Designing a minibinder against xanthine phosphoribosyltransferase

A surface that mixes oily and charged side chains poses a chemical problem: a binder must cover the nonpolar groups without stranding the polar ones away from water. The site considered here, on xanthine phosphoribosyltransferase from Campylobacterota, is such a mixture, spread across a helix and nearby loops.

The target sequence, which may be one domain of the enzyme, is: MRYYSCDELIKDAKMLCQMIDEPFDAILAVARGGLTLAHLLAECLEIRDVFTVTSQGYEGYKKLSCIQLGTLPDLGKRKNILIVDDIIDSGDTIAHLLKTIKECYPKKNFKVASLFFKKDASVQPDFSIHEAKEWIDFFWTRDMHDFNDR

The starting binder, 94 residues long, is: SRALRIIDEAIDAAEEIVREGKGEDPFYARMLEKLREFRELLRSGRMTRRDLDELMKVAAKIYGRVRRNGYPYDRSPFHEMIESYDELRREVEQ

Folding the sequences together gives this model.
């Protein structure tokens, strides 16, 4: 397990902003894990339009259907959309999102940014920093649990 | 030094990319020129914390482009340079 600190996030977000060398009209954050990075990228890329999509999974027994990402936002006239998540693990969630959103918006362009990726993920992010070689314990999860003495 | 090894490997990789592209994309040639400038600062002992930050921006831009273009550098020296930032910063600040 690798603890991922707030200081690391700030450093990595700055690096991602340097990597992102093309314009985007909006950010689409995959809630909840993508929210913190999406906010930081919106600030440094000066993108005012931030939307969210939720993803859900049944723990234990079965995965929810591909429609369980929630209702897609109305992206309006925005053409270039940066999808943001914390980690692309298997790639299944992002693959389902990309398929659905491209069907709904066939003339819009979508790219994916994340902090972490796995080499064997079915979908690779377009912009990312670290290969995840072990489970990542993000500070926003761990520190909130430590506050509760868990 | 580890810093010199890492930047030399990045220069070698960038030179190969430029050679294979035959100059069709001026981005890599421009980045290679910047990497060589940073190597000289490092060799001369004149690299500052600000210079290192600029080097990291160059590494991030190259790595992002390499990933999007599907180059075979998924464990690339540009990625290693980014991963080594804290260690390199301590060397520069000594």
């Amino acid at each position: 397990m690798r603890y991922y600190s707030c200081d690391e996030l700030i450093k990595d977000a700055k690096m991602l902003c340097q990597m992102i060398d093309e314009p985007f009209d909006a950010i689409l954050a995959v809630a909840r894990g993508g929210l913190t990075l999406a906010h930081l990228l919106a600030e440094c890329l000066e993108i005012r339009d931030v939307f969210t999509v939720t993803s859900q999974g049944y723990e234990g027994y079965k995965k929810l259907s591909c429609i369980q990402l929630g209702t897609l936002p109305d992206l309006g006239k925005r053409k270039n959309i940066l999808i943001v998540d914390d980690i692309i693990d298997s790639g299944d969630t992002i693959a389902h999102l990309l398929k659905t959103i491209k069907e709904c918006y066939p003339k819009k362009n979508f790219k994916v940014a994340s902090l972490f990726f796995k080499k064997d993920a079915s979908v690779q992010p377009d912009f990312s920093i670290h290969e995840a070689k072990e489970w990542i314990d993000f500070f926003w999860t761990r520190d909130m649990h430590d506050f509760n003495d868990r | 030094s580890r810093a010199l090894r890492i930047i030399d490997e990045a220069i070698d990789a960038a030179e190969e990319i430029v050679r294979e592209g035959k100059g069709e994309d001026p981005f890599y040639a421009r980045m290679l020129e910047k990497l060589r400038e940073f190597r000289e600062l490092l060799r001369s002992g004149r690299m500052t914390r600000r210079d290192l930050d600029e080097l990291m921006k160059v590494a991030a831009k190259i790595y992002g482009r390499v990933r999007r273009n599907g180059y075979p550098y998924d464990r690339s020296p540009f990625h290693e340079m980014i991963e080594s930032y804290d260690e390199l910063r301590r060397e520069v600040e000594q």

All structures and binding outcomes below are computational predictions, and none has been measured. The binder meets the target mainly through helices 3 and 4 and the loop between them. Each round edits the template, meaning the best binder so far, and is judged against it.

Round 1. The edit D74Q removes the charge from a loop aspartate that packs against the target's Lys119 and forms a salt bridge with it. The change is computed to be unfavorable, and the template stands. The variant has no reliable docking position, so the value of the charge pair can only be inferred.

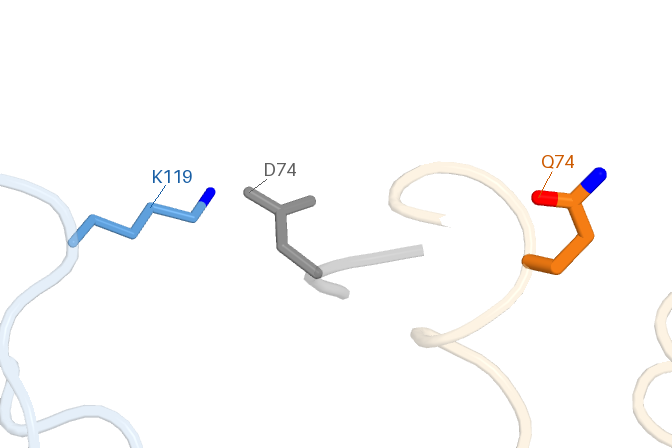
D74Q overlaid on the template's pose near target Lys119, with the old side chain gray, the new one orange and target residues blue. Dashes in these pictures mark polar contacts in a single prediction; a bond that most other predictions lack is treated as absent in the text.

Round 2. L42A in helix 2 and E93R in helix 4 replace residues that make no lasting contact with the target. The modelled interface improves, and both edits enter the template. Neither new residue holds a contact either, so the contacts leave the gain unexplained.

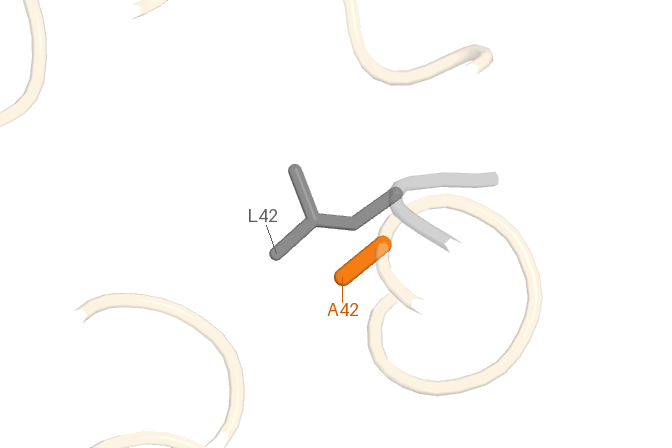
L42A, with no target residue near enough to draw.

Round 3. K57R, G64S, R67E and R68H all fall in helix 3. Lys57 rests on the target's Gln18, Gly64 grazes its Met19 and Asp126, and Arg67 hydrogen-bonds to its Pro125 backbone. Arg68 pairs with target Asp21 and Glu22 and lies against Phe127, though near the like-charged Lys111. The modelled interface deteriorates sharply, and the set is dropped. No dependable pose emerges. Removing positive charge beside acidic residues may contribute, but no edit can be singled out.

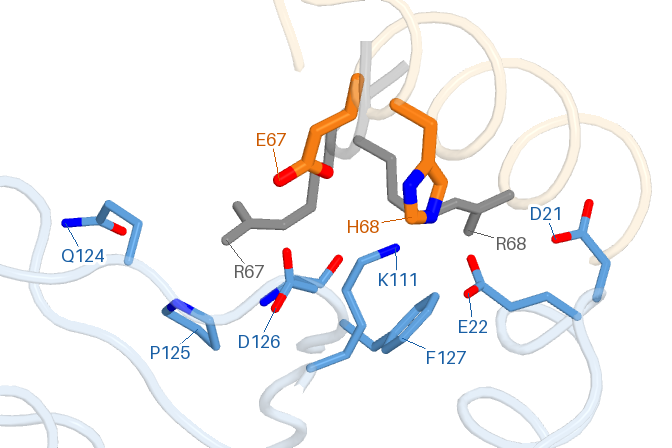
R68H and R67E overlaid on the template's pose near target Asp21, Glu22, Pro125 and Phe127.

Round 4. Glu83 in helix 4 hydrogen-bonds to the target's His130, and E83Q makes it a neutral amide. This is computed to be unfavorable, so glutamate stays. Gln83 keeps the bond and adds one to the target's Ile129 backbone, while binder Ala60 shifts from target Met15 to Gln18. The lost charge or altered packing may outweigh the added bond.

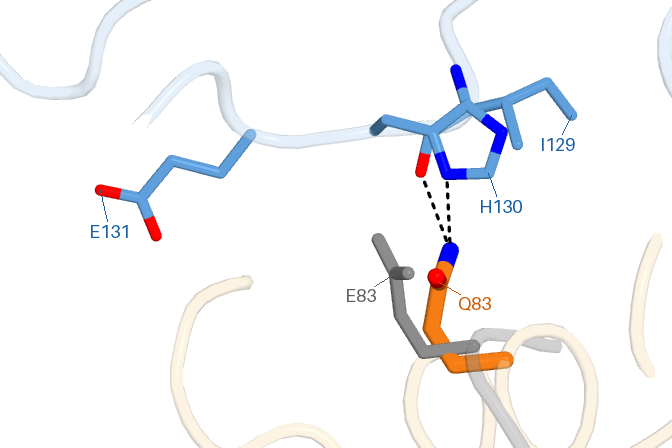
E83Q with target Ile129, His130 and Glu131.

Round 5. E83Y puts an aromatic ring in place of the same partner of target His130. The modelled interface deteriorates, and the template is unchanged. This variant cannot be placed with confidence. With round 4, it suggests that a carboxylate suits this position better than a neutral hydrogen-bonding group.

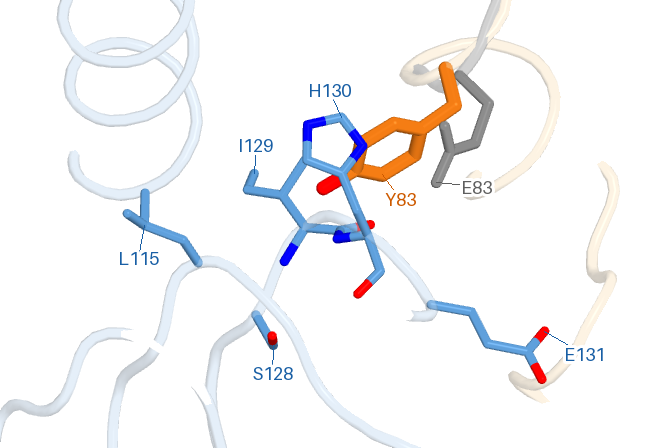
E83Y overlaid on the template's pose near target Ile129, His130 and Glu131.

Round 6. M56V shortens a helix 3 side chain that lies against the target's Met15. The computed result is essentially neutral, and methionine is retained. Valine still reaches Met15, although binder Tyr85 loses its contact with target Lys11. A smaller nonpolar group appears sufficient here.

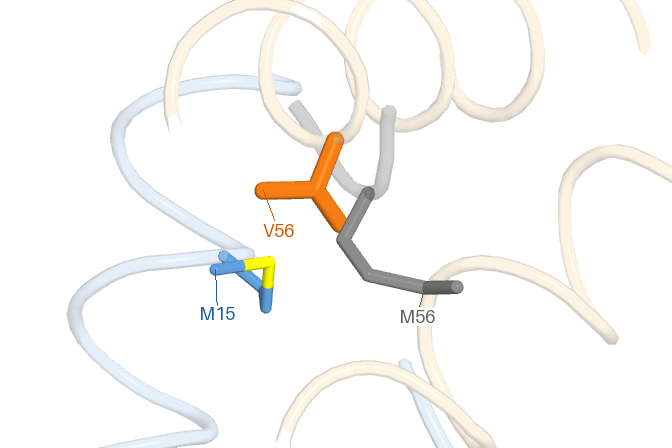
M56V with target Met15.

Round 7. K57T, K61E, Y63F and Y73F are made together. Both lysines lean on the target's Gln18, Tyr63 on its Met19, and the loop residue Tyr73 on its Lys119. The combination is computed to be strongly unfavorable and is discarded. With no trustworthy pose, the effects of replacing the lysines and removing the tyrosine hydroxyls cannot be separated.

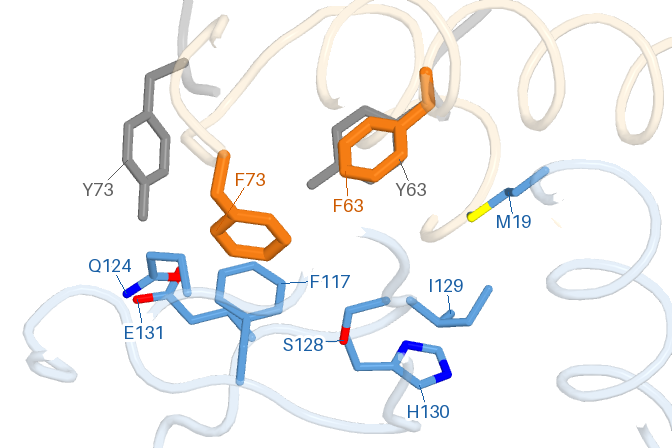
Y73F and Y63F overlaid on the template's pose near target Met19, Phe117 and Ile129.

Round 8. M56K, A60G, R65G and E83K alter two residues that cover the target's Met15, the arginine paired with its Asp21, and the glutamate bonded to its His130. The modelled interface deteriorates severely, and none is kept. The binding geometry is uncertain. Plausible causes include charge placed against methionine, charge reversal at position 83, and glycines that loosen helix 3.

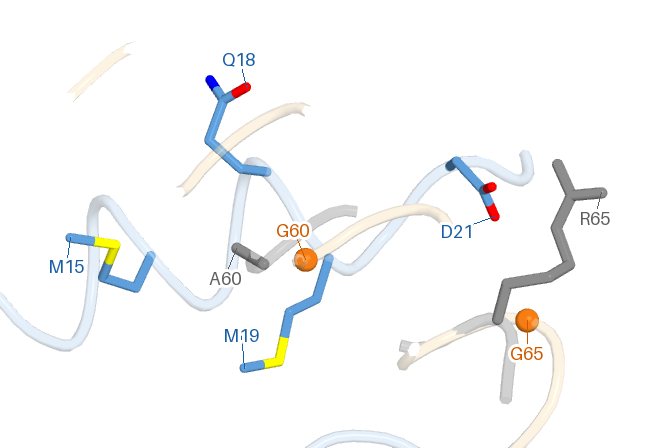
A60G and R65G overlaid on the template's pose near target Met15, Gln18, Met19 and Asp21.

Round 9. His79 in helix 4 hydrogen-bonds to the backbone of the target's Ile129, and H79L makes it nonpolar. The edit is computed to be favorable and joins the template. Leucine gives up the bond and packs against Ile129 instead. Nonpolar contact probably pays better here, since a polar group must shed water to make its bond.

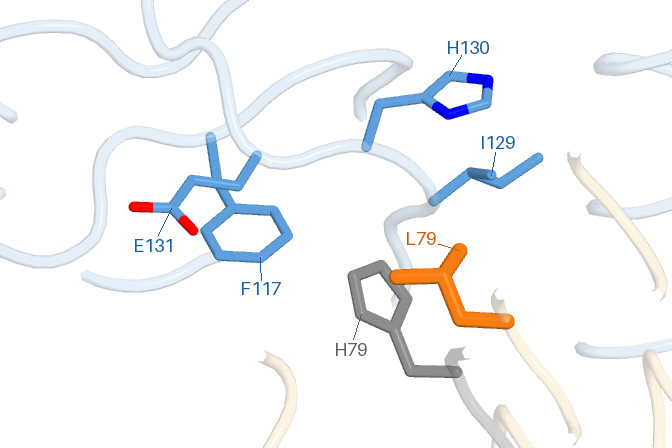
H79L with target Phe117, Ile129 and His130.

Round 10. Of the edits E24D, R49E, R67M and P72R, only R67M replaces a residue in steady contact: Arg67 lies against the target's Phe117 and Ser128 and bonds to its Pro125 backbone. The modelled interface improves, and all four are carried forward. Met67 keeps the Phe117 contact, Arg72 brushes target Phe117, Gln124 and Pro125, and positions 24 and 49 remain uninvolved. Binder Ile82 gains contact with target Met15, while binder Tyr73 leaves Phe117 and Glu83 loses its bond to target His130. Methionine may suit the aromatic ring, but the credit belongs to the set.

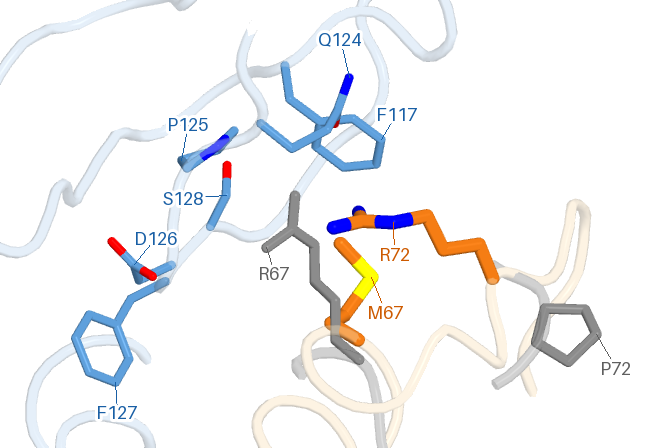
R67M and P72R with target Phe117, Gln124, Pro125 and Ser128.

Round 11. E40S changes a helix 2 residue with no persistent contact, while Y63Q replaces a ring that covers the target's Met19 and Ile129 and bonds to the Ile129 backbone. The pair is computed to be unfavorable and is set aside. Gln63 retains only Met19, and the binder shifts. Despite new contacts elsewhere, its Met67 and Arg68 leave target Phe117 and Phe127, respectively. Tyrosine likely helps fix the pose, though its edit is not isolated.

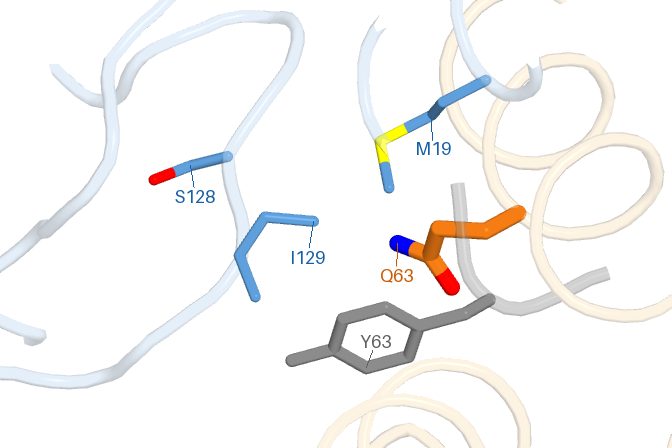
Y63Q with target Met19, Ser128 and Ile129.

Round 12. K57G removes the helix 3 side chain resting on the target's Gln18. The modelled interface deteriorates markedly, so lysine remains. Glycine scarcely reaches Gln18, and a new hydrogen bond to it from binder Lys61 does not compensate. Lost packing and a more flexible helix are both likely costs.

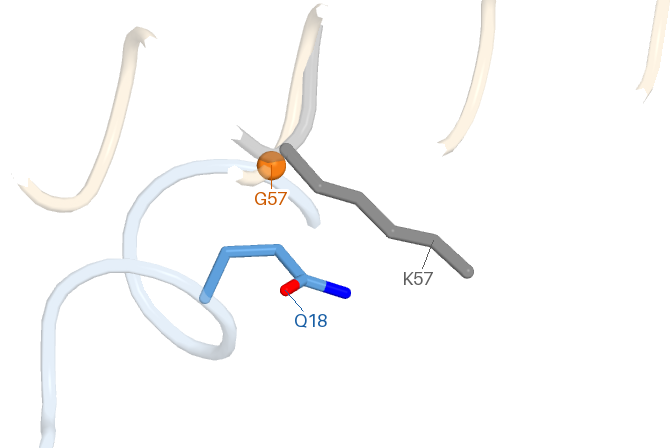
K57G with target Gln18.

Round 13. M56F, D74R, I82V and D86Y are combined. Met56 and Ile82 contact the target's Met15, Asp74 now only skims its Lys119, and Asp86 packs and forms a salt bridge with its Lys11. The set is computed to be unfavorable and is not adopted. Phe56 spans target Lys14 and Met15, Val82 keeps Met15, Tyr86 lies on Lys11 without the salt bridge, and Arg74 holds no contact. Other contacts appear, including a salt bridge from binder Arg75 to target Glu131, so the cause of the loss is unclear.

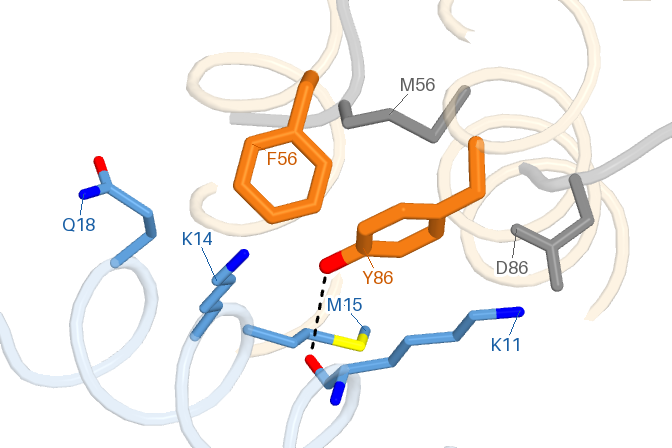
M56F and D86Y with target Lys11, Lys14, Met15 and Gln18.

Round 14. L79Y enlarges a leucine that, in the current template, only lightly touches the target's Ile129 and His130. The result is computed to be highly unfavorable, and leucine stays. Tyrosine packs on both and hydrogen-bonds to His130, but binder Glu83 now sits near the like-charged target Asp12. That repulsion may contribute, and the comparison with histidine and leucine suggests that polar rings fit position 79 poorly.

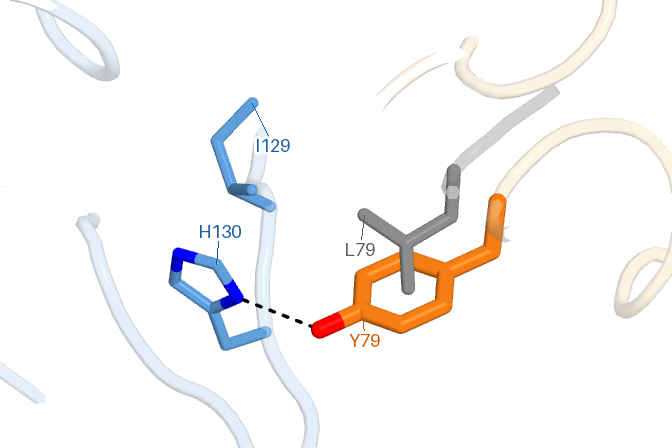
L79Y with target Ile129 and His130.

Round 15. Arg68 forms a salt bridge with the target's Asp21 and lies along its Asp126 and Phe127; R68F substitutes an uncharged ring. The modelled interface deteriorates greatly, and arginine is kept. Phe68 instead contacts target Phe117, Gln124, Pro125 and Ser128. This packing apparently cannot replace a long cation that serves both an acid and an aromatic ring.

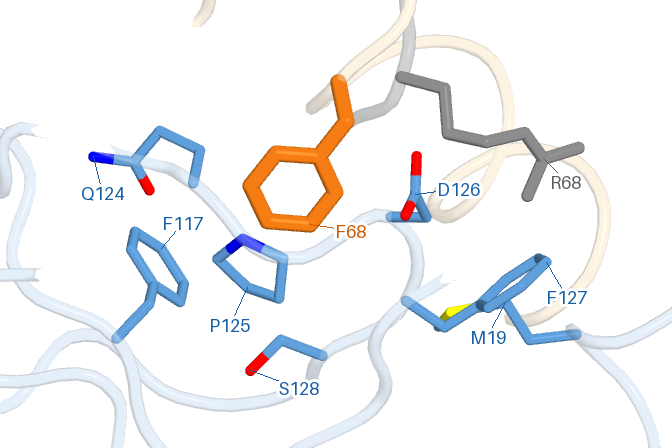
R68F with target Phe117, Gln124, Pro125, Phe127 and Ser128.

Round 16. D86Y alone replaces the helix 4 aspartate that packs and pairs with the target's Lys11. It is computed to be favorable and enters the template. Tyr86 lies against target Asp7 and Lys11 and hydrogen-bonds to the Asp7 backbone. Binder Ile82 gains a backbone hydrogen bond with Lys11, and Glu83 regains its bond to target His130. Broader contact probably outweighs the salt bridge, and the loss in round 13 likely arose from the accompanying edits or their combination.

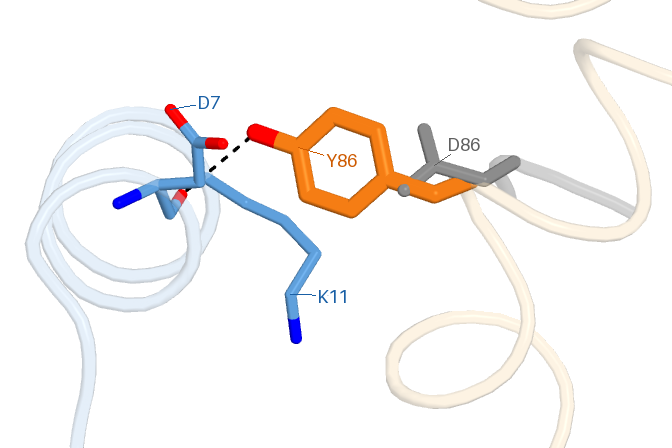
D86Y with target Asp7 and Lys11.

The best design carries E24D, L42A, R49E, R67M, P72R, H79L, D86Y and E93R. Its interface is confidently modelled and is predicted to be far better than the starting one.

Its sequence is: SRALRIIDEAIDAAEEIVREGKGDDPFYARMLEKLREFRELARSGRMTERDLDELMKVAAKIYGRVMRNGYRYDRSPFLEMIESYYELRREVRQ

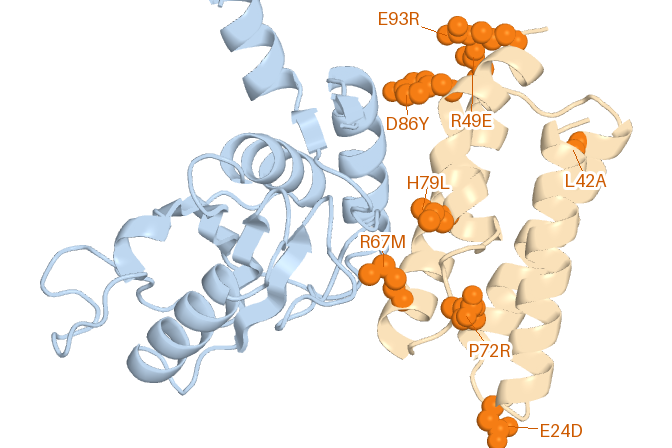
The final complex, with the target pale blue, the binder pale orange and side chains that differ from the start as orange spheres.

The predictions favor a binder that covers the target's nonpolar groups while keeping selected charges. On helix 3, nonpolar residues at 56 and 60 cover target Met15, Lys57 and Lys61 rest on Gln18, Tyr63 spans Met19 and Ile129, and Met67 meets Phe117. Arg65 and Arg68 supply positive charge to target Asp21. On helix 4, the models prefer leucine at 79 near target Ile129, glutamate at 83 for His130, and tyrosine at 86 across Asp7 and Lys11, supported by binder Ile82 and Tyr85. They disfavor glycine at 57, phenylalanine at 68, polar rings at 79, and neutralizing Glu83 or, at least in the starting design, Asp74. Added contacts alone do not ensure better predicted binding, because each must repay what the old side chain provided.